Student: This site has a lysine near the target's N terminus, its long, positively charged side chain surrounded by nanobody residues. The target is an anti-sigma factor antagonist from Calditrichota, possibly just one domain.

Target: MREKTVHFVENQKGDVTILSVKGNLAHKEDMDKLNSYVMSVVEKNGPKIILDLKNVSMISSLGIGGIIRAMRLVREKKGDVKLTSVNASVRKVFDITKLNEIIEIHNSSESALEAFALNGPTGG

Starting nanobody: QVQLQESGGGLVQAGGSLRLSCAASGSIDSNYDLGWYRQAPGKLRELVAAIDGEGDTDYADSVKGRFTISRDNAKNTVYLQMNSLKAEDTAVYYCNADEVVDYRGTEYWGQGTQVTVSS

Folding the sequences together gives this model.
């Protein structure tokens, strides 16, 4: 089955990069693109990342693994990855895999930005 | 820079059909991912349908089987065929084009067109 190619729309708010995911995180190729792009953003902009999943209709268990890998890479660089705006379908996958216990999930980008501001670069 | 103009919105009876068009000011080629989004009063904007440069599509679960996105690159136009319309499809529909280079997208948006489905 052919599926739409995933891409990312980047927006910078201070030292936090918001990556809006366009498409689905279903296959190994999608995971590879996500991780490659996250690492390029960390190098360019720093290790505070928001993944905005508002436009993601489906995510596979492989996609969950990709998000976990991205989180680990970013945390090794003394940063963090926060998720926003998951729909009900995707939320169910997060509940089953318990991703919500290891990564912050926010209802909006504003909430995730506030969470980063509370922990700031000096607080780590 | 790409400018997008939607047309084809309006009032339609439940169960009816409507076809939206979105004309782009510049060439839409295989580097453009195109989409339709909608926003109902008091709700967040949501994806309805998307189509990439290869022609591969994605649909919101709520519209699968009822809506069809298509693109005509020669006419720089993207379409949304909406069949079996329901009251919950009432919203402002926005055309979106993302110019994708190396999986990084630059967003362009239309001004929106109102679709109202009456019972």
């Amino acid at each position: 089955m052919r599926e739409k190619t995933v891409h990312f729309v980047e927006n910078q708010k201070g030292d936090v990069t918001i990556l809006s995911v366009k498409g689905n995180l279903a296959h190994k190729e999608d995971m590879d693109k996500l991780n490659s792009y996250v690492m390029s953003v960390v190098e360019k902009n720093g290790p505070k990342i928001i993944l905005d999943l508002k436009n993601v209709s489906m995510i596979s268990s492989l996609g969950i693994g990709g998000i976990i890998r991205a989180m680990r890479l970013v945390r090794e660089k003394k940063g963090d990855v926060k998720l926003t705006s998951v729909n009900a379908s995707v939320r169910k996958v997060f509940d089953i895999t318990k991703l919500n216990e290891i990564i912050e999930i926010h209802n909006s980008s504003e909430s995730a930005l506030e969470a980063f501001a509370l922990n700031g670069p000096t607080g780590g | 820079q790409v400018q997008l103009q939607e047309s084809g919105g309006g009032l339609v009876q439940a169960g009816g059909s409507l076809r939206l068009s979105c004309a782009a000011s510049g060439s839409i080629d295989s580097n453009y991912d195109l989409g339709w989004y909608r926003q109902a009063p008091g709700k967040l904007r949501e994806l309805v349908a998307a189509i990439d440069g290869e022609g591969d599509t994605d649909y919101a679960d709520s519209v699968k089987g009822r809506f069809t996105i298509s693109r005509d690159n020669a006419k720089n136009t993207v379409y949304l065929q909406m069949n079996s319309l329901k009251a919950e499809d009432t919203a402002v529909y926005y055309c979106n084009a993302d110019e994708v280079v190396d999986y990084r997208g630059t967003e362009y948006w239309g001004q929106g067109t109102q679709v109202t489905v009456s019972s």

Tutor: That lysine is target K4, met by binder D33, A50, D52 and D58. Numbering is sequential along each chain, not an antibody scheme. All structures and binding changes here are computed, and no measurement confirms them.

Student: What happens in round one, with D to G at position 52 in CDR2 and Y to S at position 103 in CDR3?

Tutor: The pair is predicted to strengthen binding and becomes the running best. Glycine gives up hydrogen bonds to target T5, while serine loses target K33 but keeps the backbone hydrogen bond to F8. Binder D56 now bonds to T5, and binder E107 gains a salt bridge to target K22, which may compensate.

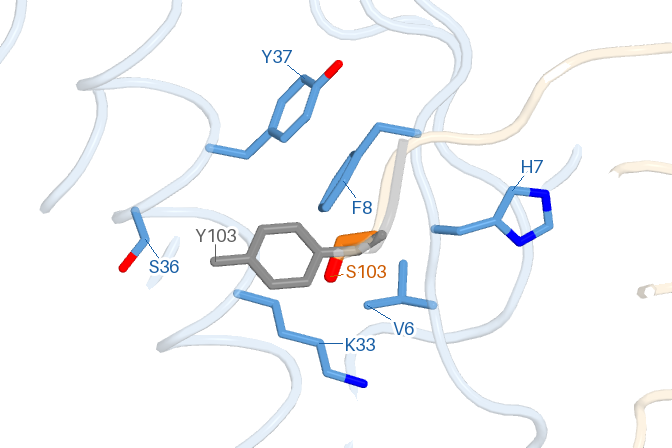
Y to S at position 103 near target F8 and K33, with the old side chain gray, the new one orange and target residues blue. Only one of the repeated predictions is pictured each time, with dashes for its possible hydrogen bonds; some don't hold up in repeat predictions, and the text doesn't count them.

Student: Next, D to Q at position 33, G to R at 52 and Y to K at 59?

Tutor: A large predicted loss, with no reliable placement on the target. Binder D33, in CDR1, paired with target K4 and hydrogen-bonded to H7. Removing that acid while adding positive charges plausibly suits this basic patch poorly.

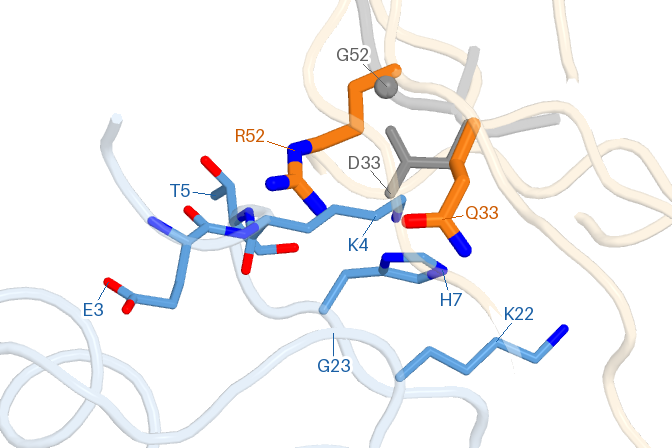
D to Q at position 33 and G to R at 52, overlaid on the earlier pose near target K4 and H7.

Student: And D to E at position 58 with G to P at 105?

Tutor: The modelled interaction gets much weaker, and the pose is uncertain. Binder D58 bonded to target S57, and G105 to the backbone of target F8. Proline lacks an amide hydrogen and could disrupt that backbone pairing.

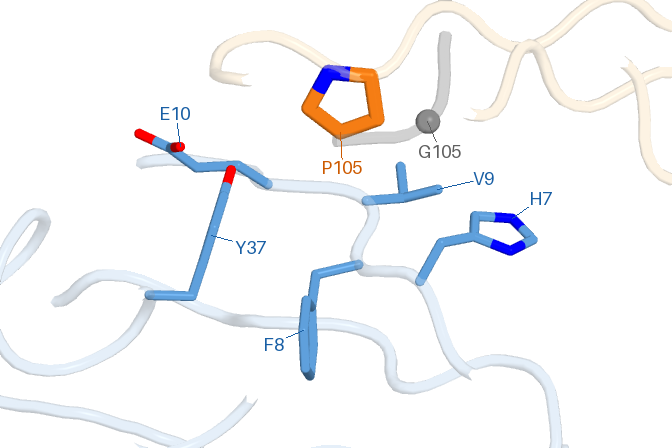
G to P at position 105, overlaid on the earlier pose near target F8.

Student: What about D to E at position 56, D to N at 58 and N to P at 96?

Tutor: They are predicted to weaken binding greatly, leaving no dependable pose. The aspartates bonded to target T5 and S57. Binder N96 only grazed target K22, but proline might distort the base of CDR3.

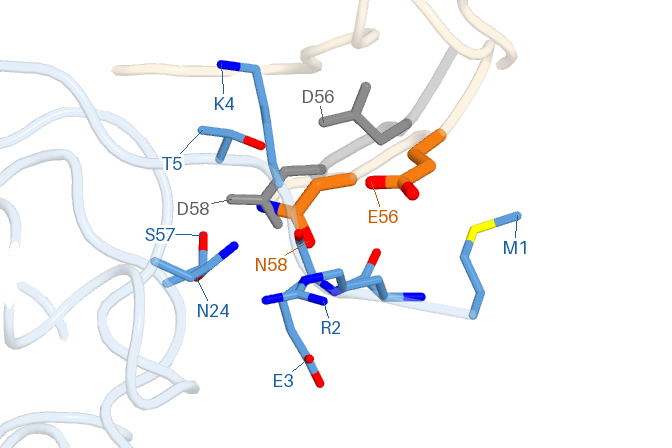
D to E at position 56 and D to N at 58, overlaid on the earlier pose near target T5 and S57.

Student: Then G to D at position 52, S to Y at 103 and E to D at 107?

Tutor: A steep predicted loss, without a clear pose. The first two restore starting residues, so suspicion falls on the third: a shorter acid may struggle to reach target K22.

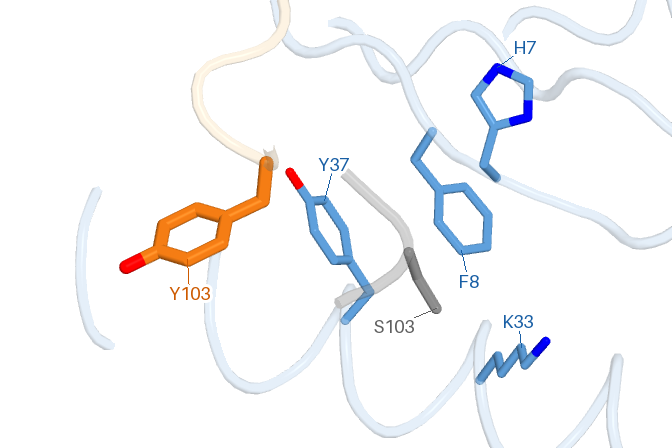
S to Y at position 103, overlaid on the earlier pose near target F8 and K33.

Student: How about G to D at position 52, T to W at 57 and D to Q at 58?

Tutor: The modelled interaction gets stronger, making this the running best. Binder D52 regains its bonds to target T5. Where threonine made no lasting contact, W57 lies against target M1 and R2 and pairs with the K4 backbone. Binder Q58 trades target S57 for packing against K4, G23 and N24, and hydrogen bonds to N24 and the N55 backbone. A broad ring and a longer amide seem to fit these loops, though no substitution earns the credit alone.

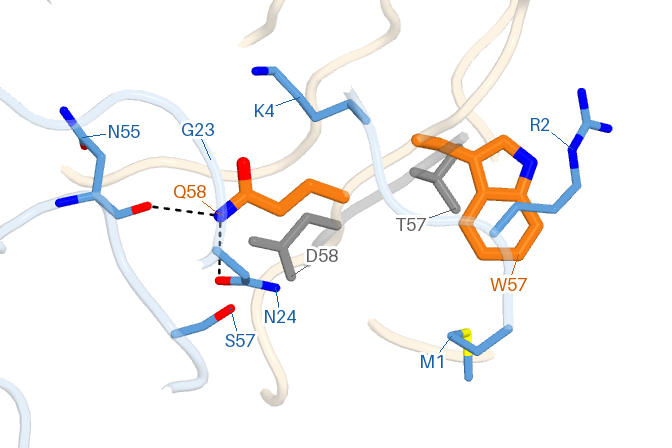
T to W at position 57 and D to Q at 58, near target M1, R2, K4, N24 and N55.

Student: From there, Y to F at position 59 and E to D at 107?

Tutor: Predicted binding falls sharply, and no convincing pose emerges. Binder Y59 hardly met the target, whereas E107 touched target V9 and paired with K22. Shortening that acid is again suspect, though not tested alone.

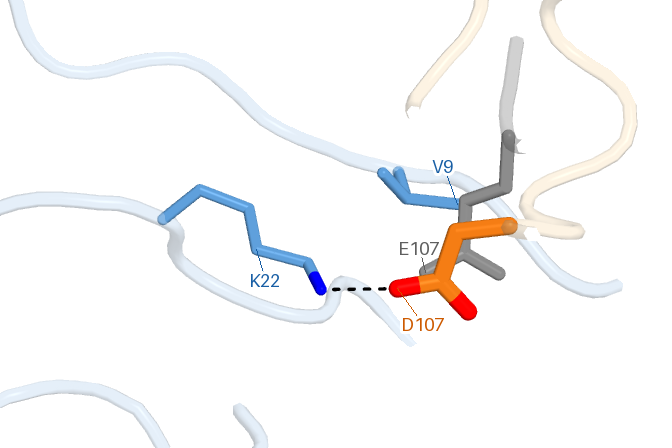
E to D at position 107, near target V9 and K22.

Student: What of D to E at position 98, D to G at 102 and G to R at 105?

Tutor: A large predicted loss, with the placement unresolved. Binder D102 was peripheral, but D98 linked target H7 and K22, perhaps needing its exact length. Arginine might also crowd the backbone pairing with target F8.

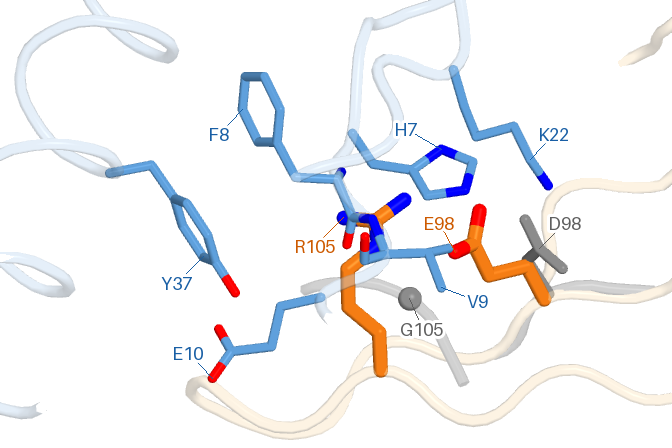
D to E at position 98 and G to R at 105, overlaid on the earlier pose near target H7, F8 and K22.

Student: And D to N at positions 52 and 98, plus D to W at 102?

Tutor: These are predicted to weaken binding severely, and the pose is unreliable. Asparagine can still hydrogen-bond but cannot keep the salt bridge to target K22. Shedding three negative charges may also reduce attraction to this site.

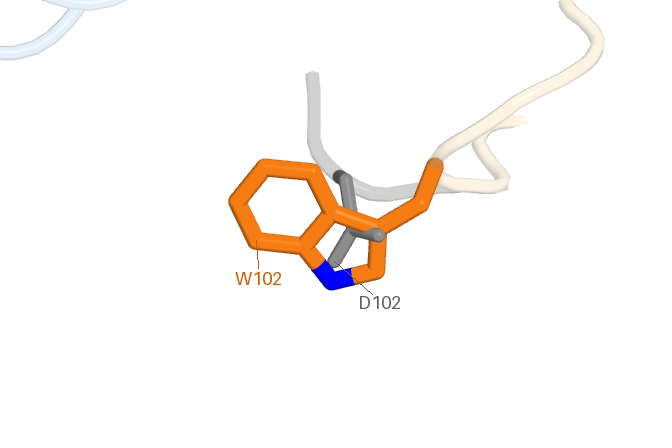
D to W at position 102, overlaid on the earlier pose, with no target residue close enough to draw.

Student: Next, D to G at position 56, N to R at 96 and V to T at 100?

Tutor: The modelled interaction gets far weaker, with no settled pose. Glycine cannot replace binder D56's salt bridge to target R2. Arginine could repel target K22, and threonine makes the contact with target H7 more polar.

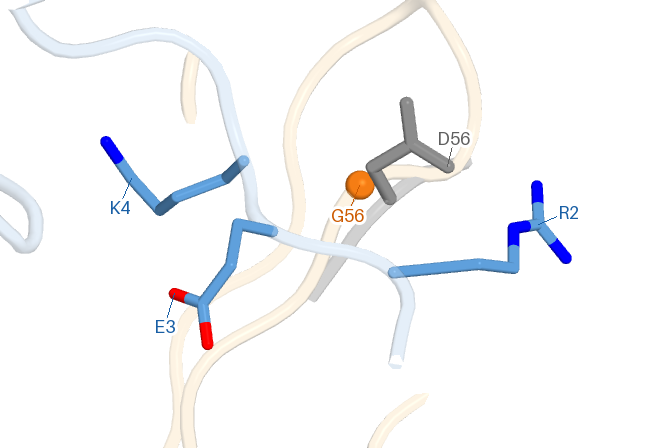
D to G at position 56, overlaid on the earlier pose near target R2 and K4.

Student: What about Q to D at position 58, D to E at 98 and R to T at 104?

Tutor: A heavy predicted loss, lacking a trustworthy pose. The substitutions disturb binder Q58's hydrogen bonds, D98's link to target H7 and K22, and R104's salt bridge to target E10. Any could be responsible.

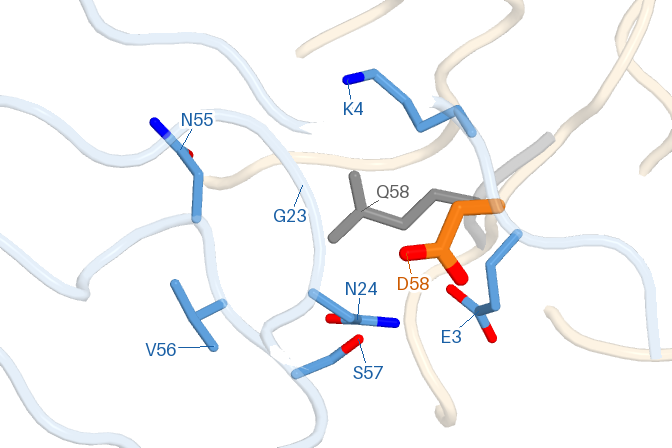
Q to D at position 58, overlaid on the earlier pose near target N24 and N55.

Student: Then D to L at position 98 and E to G at 107?

Tutor: Binding is predicted to weaken greatly, and the placement is unclear. Both acids that paired with target K22 are gone, probably leaving its charge without a partner.

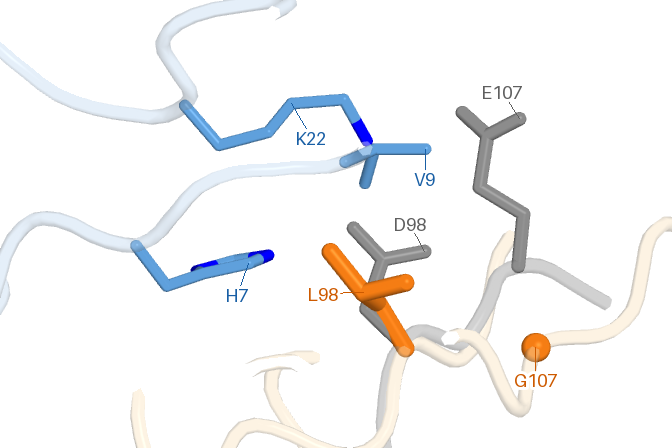
D to L at position 98 and E to G at 107, overlaid on the earlier pose near target H7, V9 and K22.

Student: And D to S at position 33, D to E at 56 and G to D at 105?

Tutor: The predicted loss is large, with no firm pose. Serine cannot form the salt bridge to target K4, glutamate alters the reach to target R2, and aspartate may strain the backbone beside target F8.

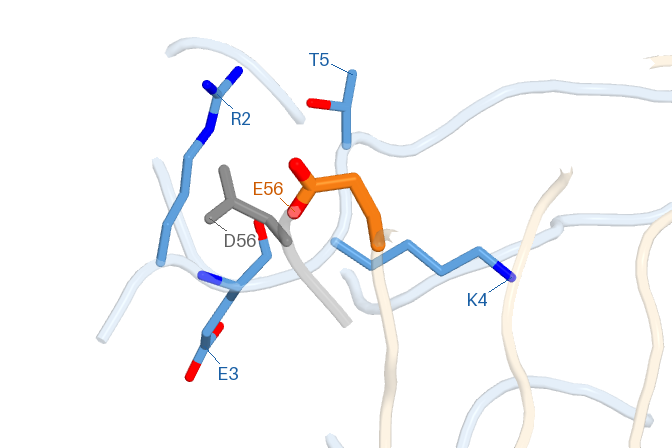
D to E at position 56, near target R2 and K4.

Student: How about D to P at position 33 with A to V at 50?

Tutor: The modelled interaction gets much weaker. Both residues still touch target K4, but the salt bridge to it and the hydrogen bond to target H7 disappear, as do binder D52's bonds to target T5. Packing seems a poor replacement for these polar contacts.

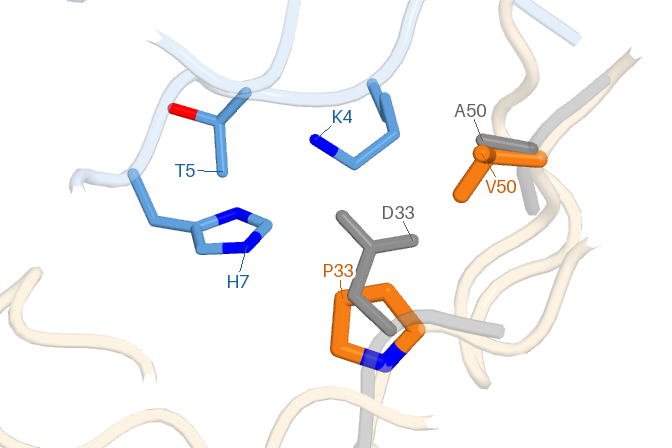
D to P at position 33 and A to V at 50, near target K4, T5 and H7.

Student: What of Q to D at position 58 with S to A at 103?

Tutor: A large predicted loss, and the pose shifts. Alanine keeps the contacts with target F8, but aspartate only brushes target S57, abandoning N24 and N55. Binder D52 also loses target T5. That points toward position 58, without isolating it.

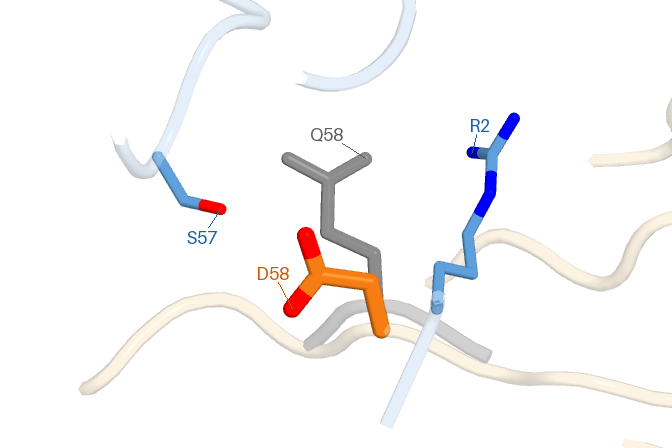
Q to D at position 58 near target R2 and S57, with the old binder laid onto the new pose.

Student: Next, D to M at position 98 and S to T at 103?

Tutor: They are predicted to weaken binding greatly, with no credible pose. Methionine cannot reproduce aspartate's polar contacts with target H7 and K22. Threonine's branching might also disturb the pairing with target F8.

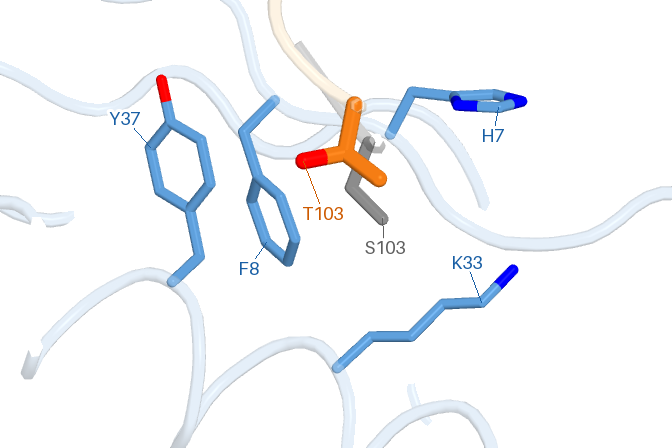
S to T at position 103, near target F8 and K33.

Student: And W to H at position 57 with R to Y at 104?

Tutor: Predicted binding drops steeply, and the pose is uncertain. Histidine offers target M1 and R2 less surface. Tyrosine avoids arginine's like-charge encounter with target K44 but forfeits the salt bridge to E10.

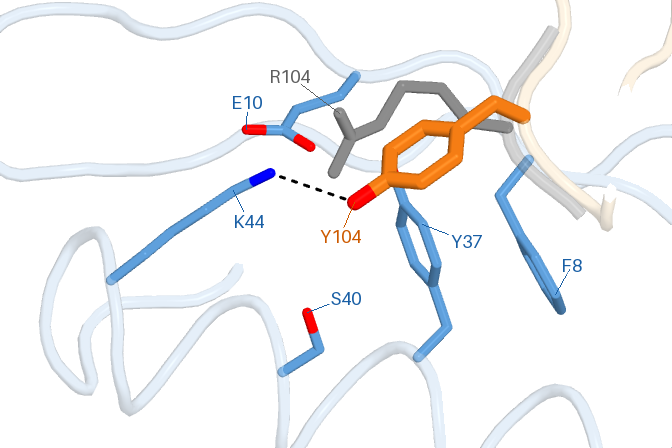
R to Y at position 104, near target E10, Y37 and K44.

Student: Which design comes out best overall?

Tutor: The one from round six, a large predicted gain over the start with a confidently modelled interface. It carries T to W at position 57, D to Q at 58 and Y to S at 103.

Final nanobody: QVQLQESGGGLVQAGGSLRLSCAASGSIDSNYDLGWYRQAPGKLRELVAAIDGEGDWQYADSVKGRFTISRDNAKNTVYLQMNSLKAEDTAVYYCNADEVVDSRGTEYWGQGTQVTVSS

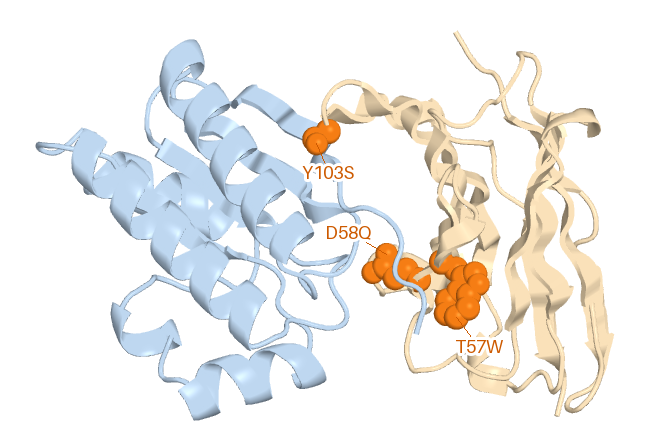
The final complex, with the target pale blue, the binder pale orange and side chains differing from the start as orange spheres.

Student: So what does this target want?

Tutor: The predictions favor acids facing its basic residues: binder D33 at target K4, D56 at R2, and D98 with the longer E107 at K22. They favor a large aromatic at binder position 57 and a long amide at 58, with D52 bonding to target T5, although a design with glycine there also improved. In CDR3, binder S103 and G105 pair with the target F8 backbone, while R104 meets target E10.

Since substitutions always came in groups, individual preferences remain inferences. The predictions argue against removing or resizing the salt-bridging acids, adding positive charge near target K4 or K22, and replacing G105 with proline or larger side chains.